Recognition of a DUF6924 domain by a helical minibinder

The site considered here, on a bacterial DUF6924 domain-containing protein, poses a problem of mixed chemistry. Aromatic and aliphatic side chains lie among asparagines, serines and acidic residues, so a partner has to cover nonpolar surface while leaving the neighbouring polar groups able to form hydrogen bonds.

The target sequence is: MKKLPKTDNSLVLRSDFSDDSAWESICAAIREPVGEFRAFVDCINDSDYEGLTIEQLIAIAPKGSDHSFVFIVDRTALTHVEHPILVVDLYDEPGRTFRVIPREMWSVENNLSIANMEYCEFAVSVDQDGIFRGFPQS

The starting binder, of 68 residues, is: MSEEELLKAFRKFELIIFQSPELKELYLEALKNNDEESYKKLQEALVKAGIYVSIDYVKSFVKVMRKQ

Co-folded model of the target and the binder:
């Protein structure tokens, strides 16, 4: 399993290769601006990451590496109607996961990448199905 | 967090701010005035936009970026 790419952007790793059209559509959706803001991501379409497990990810991206979190587009992201993308912590609680819908990707990516907001603040705000769909509006 | 990691996060934060004309204007004002009022205005606008930072984070950010 090759090391994660060195980049200034956050990573979206493809781990399921069963549907190229769904992959491209998800990448387009997560790059689409929401109002004035967008996620700053590189979408990595490399078959070396096919079937990537959380244990394998932690092994190639140990704490103190270039990335404190990554996004994974797996089978669930490809096939679920809302395309919930897996978010994996690599820093505070390596291997902890939650999911995010594409239109909320910018919020997770922007806030985690500036190192002010903790991974757990998103992870505890998910719905009962483990999917972050935004913070409650008042 | 190392000094290098902090500066990387702050450069990313600046990119995020530059996405919004309003946030950019408030940031440039904070760089110029370097005072608590400008920090508060910037922080409040950031939180309203969905960028959840503390006043202390904004203050540290502006002070570091003034030196760049």
């Amino acid at each position: 399993m090759k090391k994660l790419p060195k980049t200034d952007n956050s990573l979206v790793l493809r781990s399921d290769f069963s549907d190229d059209s769904a992959w491209e559509s998800i990448c387009a959706a997560i790059r689409e601006p929401v109002g004035e803001f967008r996620a700053f991501v590189d979408c990595i379409n490399d078959s070396d990451y096919e079937g990537l497990t959380i244990e394998q990810l932690i092994a190639i991206a140990p704490k103190g590496s270039d990335h404190s979190f990554v996004f994974i587009v797996d089978r669930t992201a490809l096939t679920h109607v809302e395309h919930p993308i897996l978010v994996v912590d690599l820093y505070d609680e390596p291997g902890r996961t939650f999911r995010v819908i594409p239109r909320e990707m910018w919020s997770v990516e922007n806030n985690l990448s500036i190192a002010n907001m903790e991974y757990c603040e998103f992870a505890v705000s998910v719905d009962q199905d483990g999917i972050f769909r935004g913070f409650p509006q008042s | 967090m190392s000094e290098e990691e902090l500066l990387k996060a702050f450069r990313k934060f600046e990119l995020i701010i530059f996405q919004s004309p309003e946030l950019k204007e408030l940031y440039l004002e904070a760089l110029k005035n370097n005072d608590e009022e400008s920090y508060k205005k910037l922080q409040e606008a950031l939180v309203k936009a969905g960028i959840y930072v503390s006043i202390d984070y904004v203050k540290s950010f502006v002070k570091v970026m003034r030196k760049q």

All structures and outcomes below come from computational prediction and assessment of the interface, not from measurement. Every edit is made in the binder, starting from the best design so far.

Step 1. A9I enlarges an alanine in helix 1 that rests against target I114. The variant scores above the starting design, and the edit is carried forward. The isoleucine meets the same target residue, while binder Y57 gives up its nonpolar contact there. A branched hydrocarbon probably covers I114 more fully than a methyl group can.

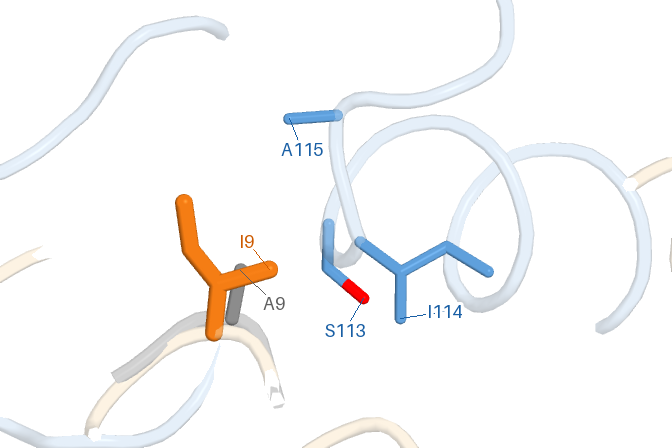
A9I beside target S113, I114 and A115, with the old side chain in gray, the new one in orange and target residues in blue. Only one of the repeated predictions is pictured each time, with dashes for its possible hydrogen bonds; the text follows the consensus of the predictions, so the two can differ.

Step 2. I9A+S20F restores the alanine facing target I114 and replaces a serine in the loop after helix 1. That serine hydrogen-bonds to target E36 and lies against E36 and F37. The modelled interaction gets much weaker. A9 still touches I114 and F20 touches both of the serine's neighbours, but the hydrogen bond is gone and the binder shifts. Binder Q19 and L23 leave target F37, and Q19 loses its bond to the target R38 backbone, although new contacts form elsewhere. Undoing step 1 presumably costs something, and the ring may fit poorly where the serine sat.

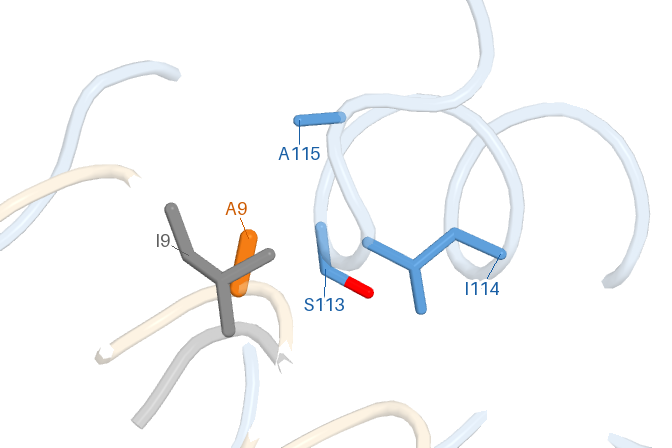
I9A with target S113, I114 and A115.

Step 3. S20Y+I51H changes the serine bonded to target E36 together with I51, a residue in the loop after helix 3 that only grazes target W106, N110, N111 and I114. The pair is predicted to be severely damaging. The binder can no longer be placed reliably, so there are no new contacts to interpret. Crowding by the tyrosine is plausible, but the histidine may contribute.

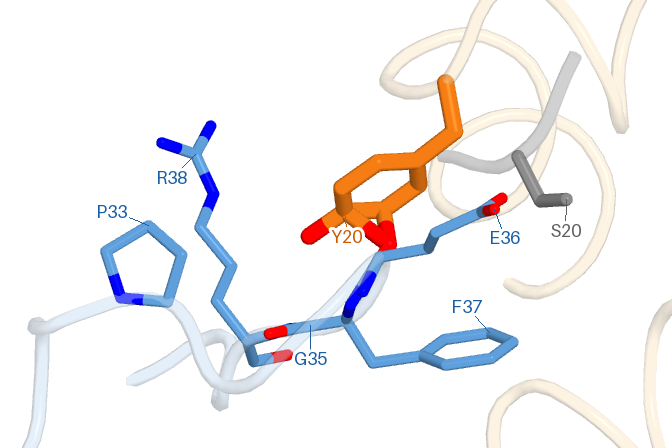
S20Y near target E36, F37 and R38.

Step 4. Y57F removes the hydroxyl from a tyrosine in helix 4 that hydrogen-bonds to the backbone of target I114 and leans on target N116. The edit is predicted to be tolerated, with no clear gain, and Y57 stays. The phenylalanine contacts both I114 and N116. Either the hydrogen bond is worth little or the added nonpolar contact makes up for it.

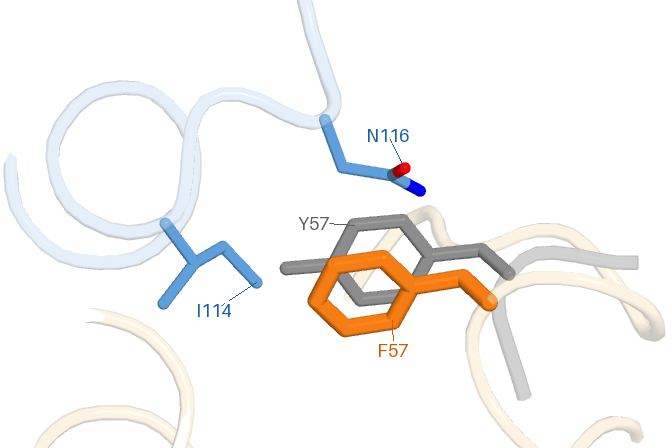
Y57F with target I114 and N116.

Step 5. S20Y+G50S pairs the tyrosine substitution beside target E36 and F37 with a change at a loop glycine whose backbone hydrogen-bonds to target N111. This variant scores far below the best design so far, and its placement on the target is uncertain. The tyrosine shared with step 3 casts suspicion on position 20. Glycine, however, permits backbone angles that are unfavorable for serine, so either edit could be responsible.

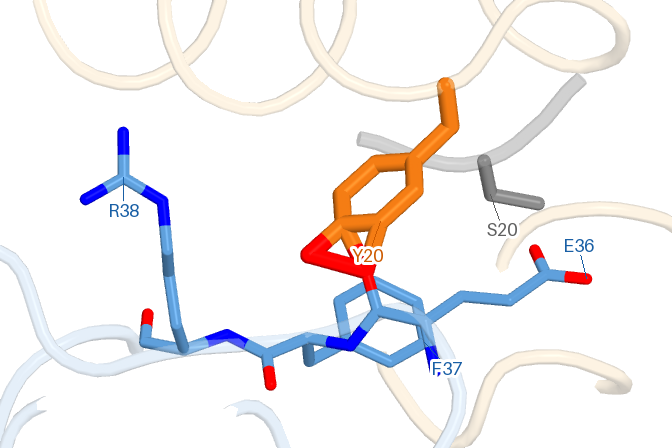
S20Y alongside target E36, F37 and R38.

Step 6. K12R alters a helix 1 lysine that forms a salt bridge with target E109, hydrogen-bonds to target S113 and lies along F40 and S113. The modelled interaction gets weaker. Arginine keeps the salt bridge and the F40 contact, but trades S113 for hydrogen bonds to target N9 and the backbone of target D8. Preserving the charge is not enough, perhaps because the larger guanidinium group is harder to accommodate.

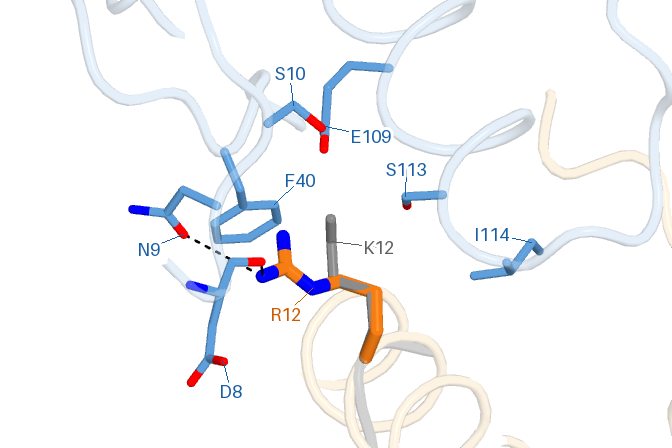
K12R among target D8, N9, F40, E109 and S113.

Step 7. I16Q puts an amide in place of a helix 1 isoleucine that sits against target N110. The prediction is that this is strongly damaging. Glutamine stays in contact with N110 and forms hydrogen bonds to its backbone and to target S113, and binder I51 reaches target F37. Meanwhile binder K12 loses its contacts with target F40, E109 and S113. The new bonds probably fail to repay the cost of burying a polar group and giving up the isoleucine's fit.

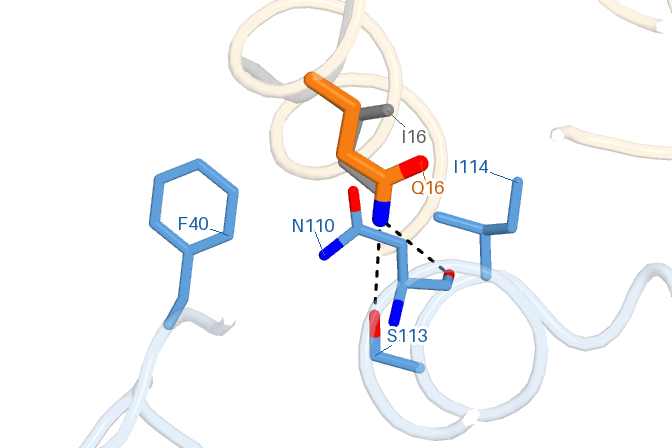
I16Q with target F40, N110, S113 and I114.

Step 8. I16R introduces a long, charged side chain at the same isoleucine, next to target N110. The design scores far below the best design so far, and no dependable arrangement of the complex emerges. Although the acidic target E109 is nearby, the space is probably too confined and too poorly hydrated for arginine.

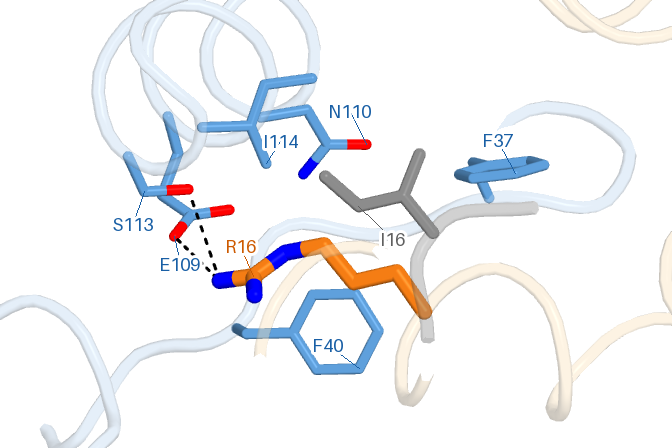
I16R amid target F37, F40, E109, N110, S113 and I114.

Step 9. F13A+L46S trims a helix 1 phenylalanine that touches target I114 and replaces a helix 3 leucine that has no lasting contact with the target. Together the edits are predicted to be advantageous, and both join A9I in the best design so far. A13 still touches I114, and S46 remains out of contact. Binder I16 now reaches I114 as well, and binder I51 meets target F37. Removing bulk may let these isoleucines settle closer to the target, though neither edit can be credited separately.

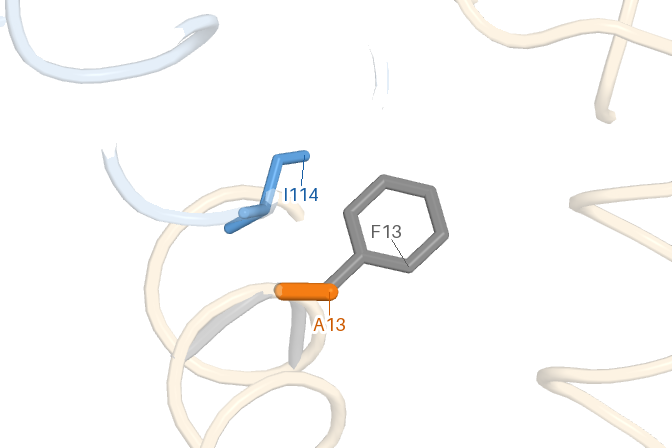
F13A next to target I114.

Step 10. E36A changes the binder's own E36, a helix 3 residue with no persistent target contact. The variant scores about level with the best design so far and is not adopted. Alanine makes no steady contact either, so the position probably lies too far from the interface for its charge to matter much.

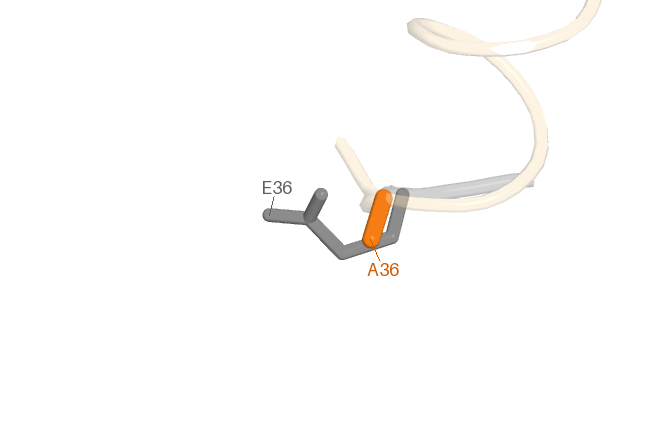
E36A in the binder, with no target residue near enough to be shown.

Step 11. K12W substitutes an indole for the lysine, which now touches target F40 and I114 while bonding to E109 and S113. The modelled interaction gets far weaker, and the binder has no well-defined position. An aromatic partner might seem to suit F40, but the broad, rigid ring probably cannot fit where a slender, flexible chain does.

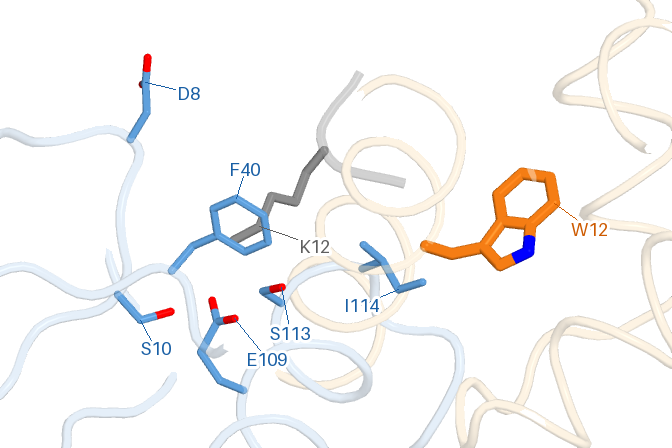
K12W, overlaid on the earlier design's pose, with target F40, E109, S113 and I114.

Step 12. S54T adds a methyl group to a loop serine that makes no regular contact with the target. The modelled interaction is essentially unchanged, and S54 stays. Threonine also remains clear of the target, so the methyl presumably has no surface to cover.

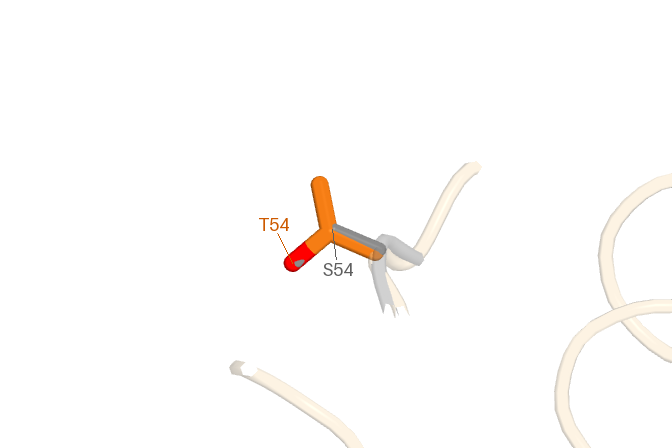
S54T in the binder, with no target residue within drawing range.

Step 13. I51R+Y52R places charges at adjacent loop positions. I51 touches target F37, while Y52 lies against target M117 and F135 and hydrogen-bonds through its backbone to target N111 and N116. The pair is predicted to be damaging. R51 keeps the F37 contact and bonds to target N110, and R52 retains all but the N111 bond. Binder I16 gains a contact with F37, but binder G50 also loses N111, and binder Q19 loses its bonds to N110 and the R38 backbone. The arginines appear to disturb the hydrogen-bond network and are probably poorer partners for the nonpolar groups, although their separate effects are unknown.

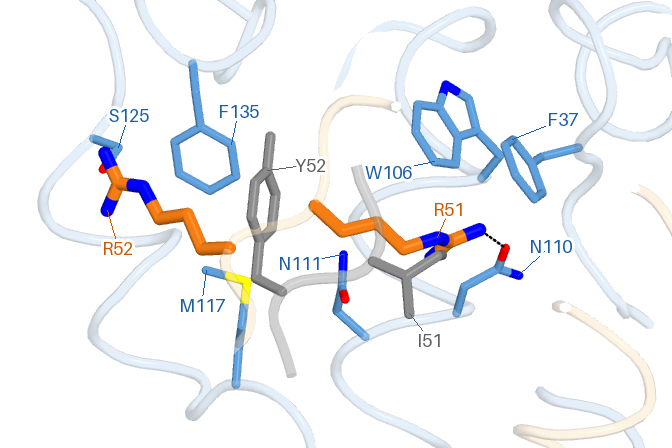
I51R+Y52R with target F37, N110, N111, M117 and F135.

Step 14. L15I+I16L swaps isomers in helix 1, where L15 touches target F40 and I16 touches target N110 and I114. The result scores below the best design so far. All these contacts survive, and L16 adds one with F40, so the contacts alone do not explain the decline. The position of the side-chain branch may matter at either site.

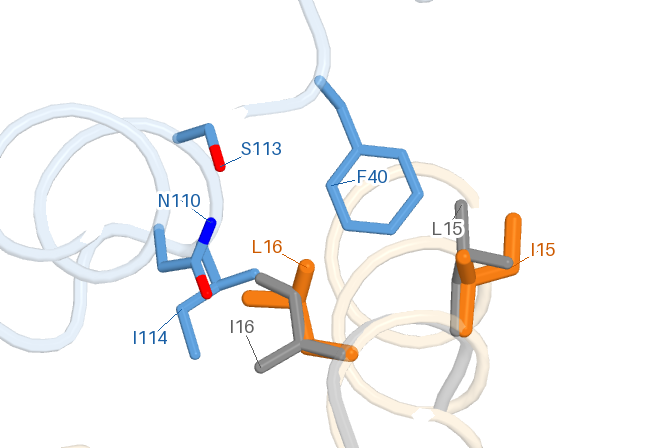
L15I+I16L with target F40, N110, S113 and I114.

Step 15. K12Q neutralizes the lysine that pairs with target E109, bonds to S113 and touches F40 and I114. This edit is predicted to be tolerated, but brings no advantage and is not kept. Glutamine retains only the I114 contact, and binder I16 takes over from binder L15 against F40. The salt bridge and the S113 bond thus appear dispensable. Alongside the arginine and tryptophan results, this suggests that size matters more than charge at position 12.

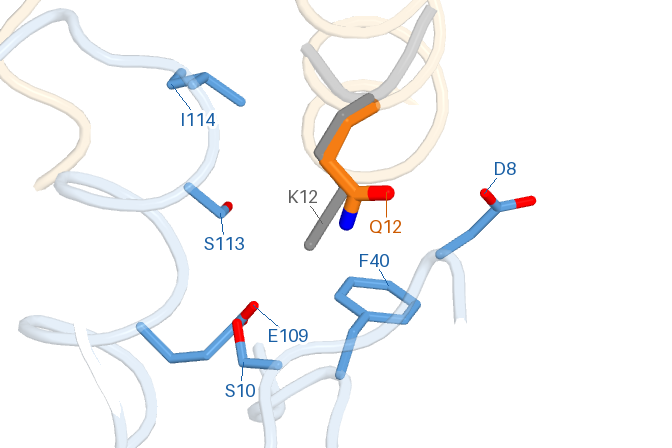
K12Q near target F40, E109, S113 and I114.

Step 16. I16D puts a short, acidic side chain in place of the isoleucine between target N110 and I114. The effect is predicted to be severely damaging, and the model settles on no reliable binding mode. A carboxylate is costly to remove from water and is a poor partner for I114. With amide, cation and anion all faring badly, the position appears to need hydrocarbon.

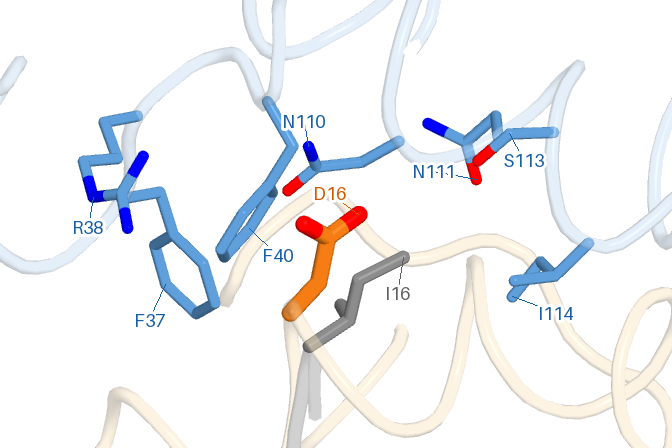
I16D, overlaid on the earlier design's pose, with target F37, F40, N110, S113 and I114.

Step 17. S20L changes only the loop serine that hydrogen-bonds to target E36 and touches target F37. The modelled interaction gets much weaker. Leucine touches both residues but cannot form the hydrogen bond. Binder I16 also loses target I114, binder Q19 its bond to target N110, and binder L23 its contact with F37. A larger side chain here seems to unseat the surrounding interface, which would also fit the phenylalanine and tyrosine variants. Added bulk and the lost serine hydroxyl cannot be told apart as causes.

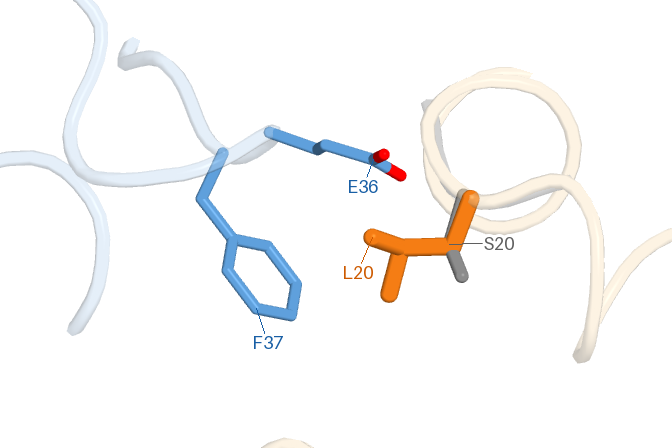
S20L with target E36 and F37.

The best design overall is that of step 9, carrying A9I+F13A+L46S. It scores far above the starting design, and its interface is predicted with confidence.

Its sequence is: MSEEELLKIFRKAELIIFQSPELKELYLEALKNNDEESYKKLQEASVKAGIYVSIDYVKSFVKVMRKQ

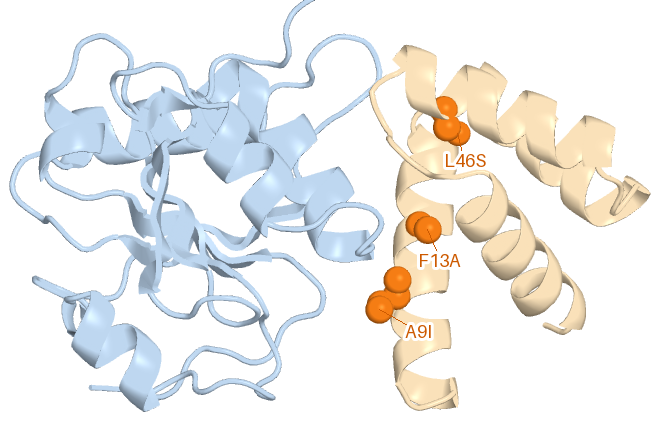
The final complex, with the target in pale blue, the binder in pale orange and the side chains that differ from the start as orange spheres.

The predictions favor a binder that surrounds target I114 with aliphatic side chains: isoleucine at binder positions 9 and 16, with alanine at 13, a choice tested only together with S46. They also favor the small serine at 20, hydrogen-bonded to target E36. Position 12 takes a slender polar chain, either lysine or glutamine, and position 57 takes tyrosine or phenylalanine.

In the favored model, binder Q19, L23, A49 and I51 gather around target F37, and binder L15 covers target F40. The backbone of binder G50 and Y52 bonds to target N111, with Y52 also bonding to N116 and covering M117 and F135. These positions are either untested or changed only in pairs, so their individual needs are less certain. The predictions argue against polar or charged residues at 16, bulk at 12 or 20, paired arginines at 51 and 52, and the isomer swap at 15 and 16. Extra hydrogen bonds bring no predicted gain here when they come at the expense of the existing fit.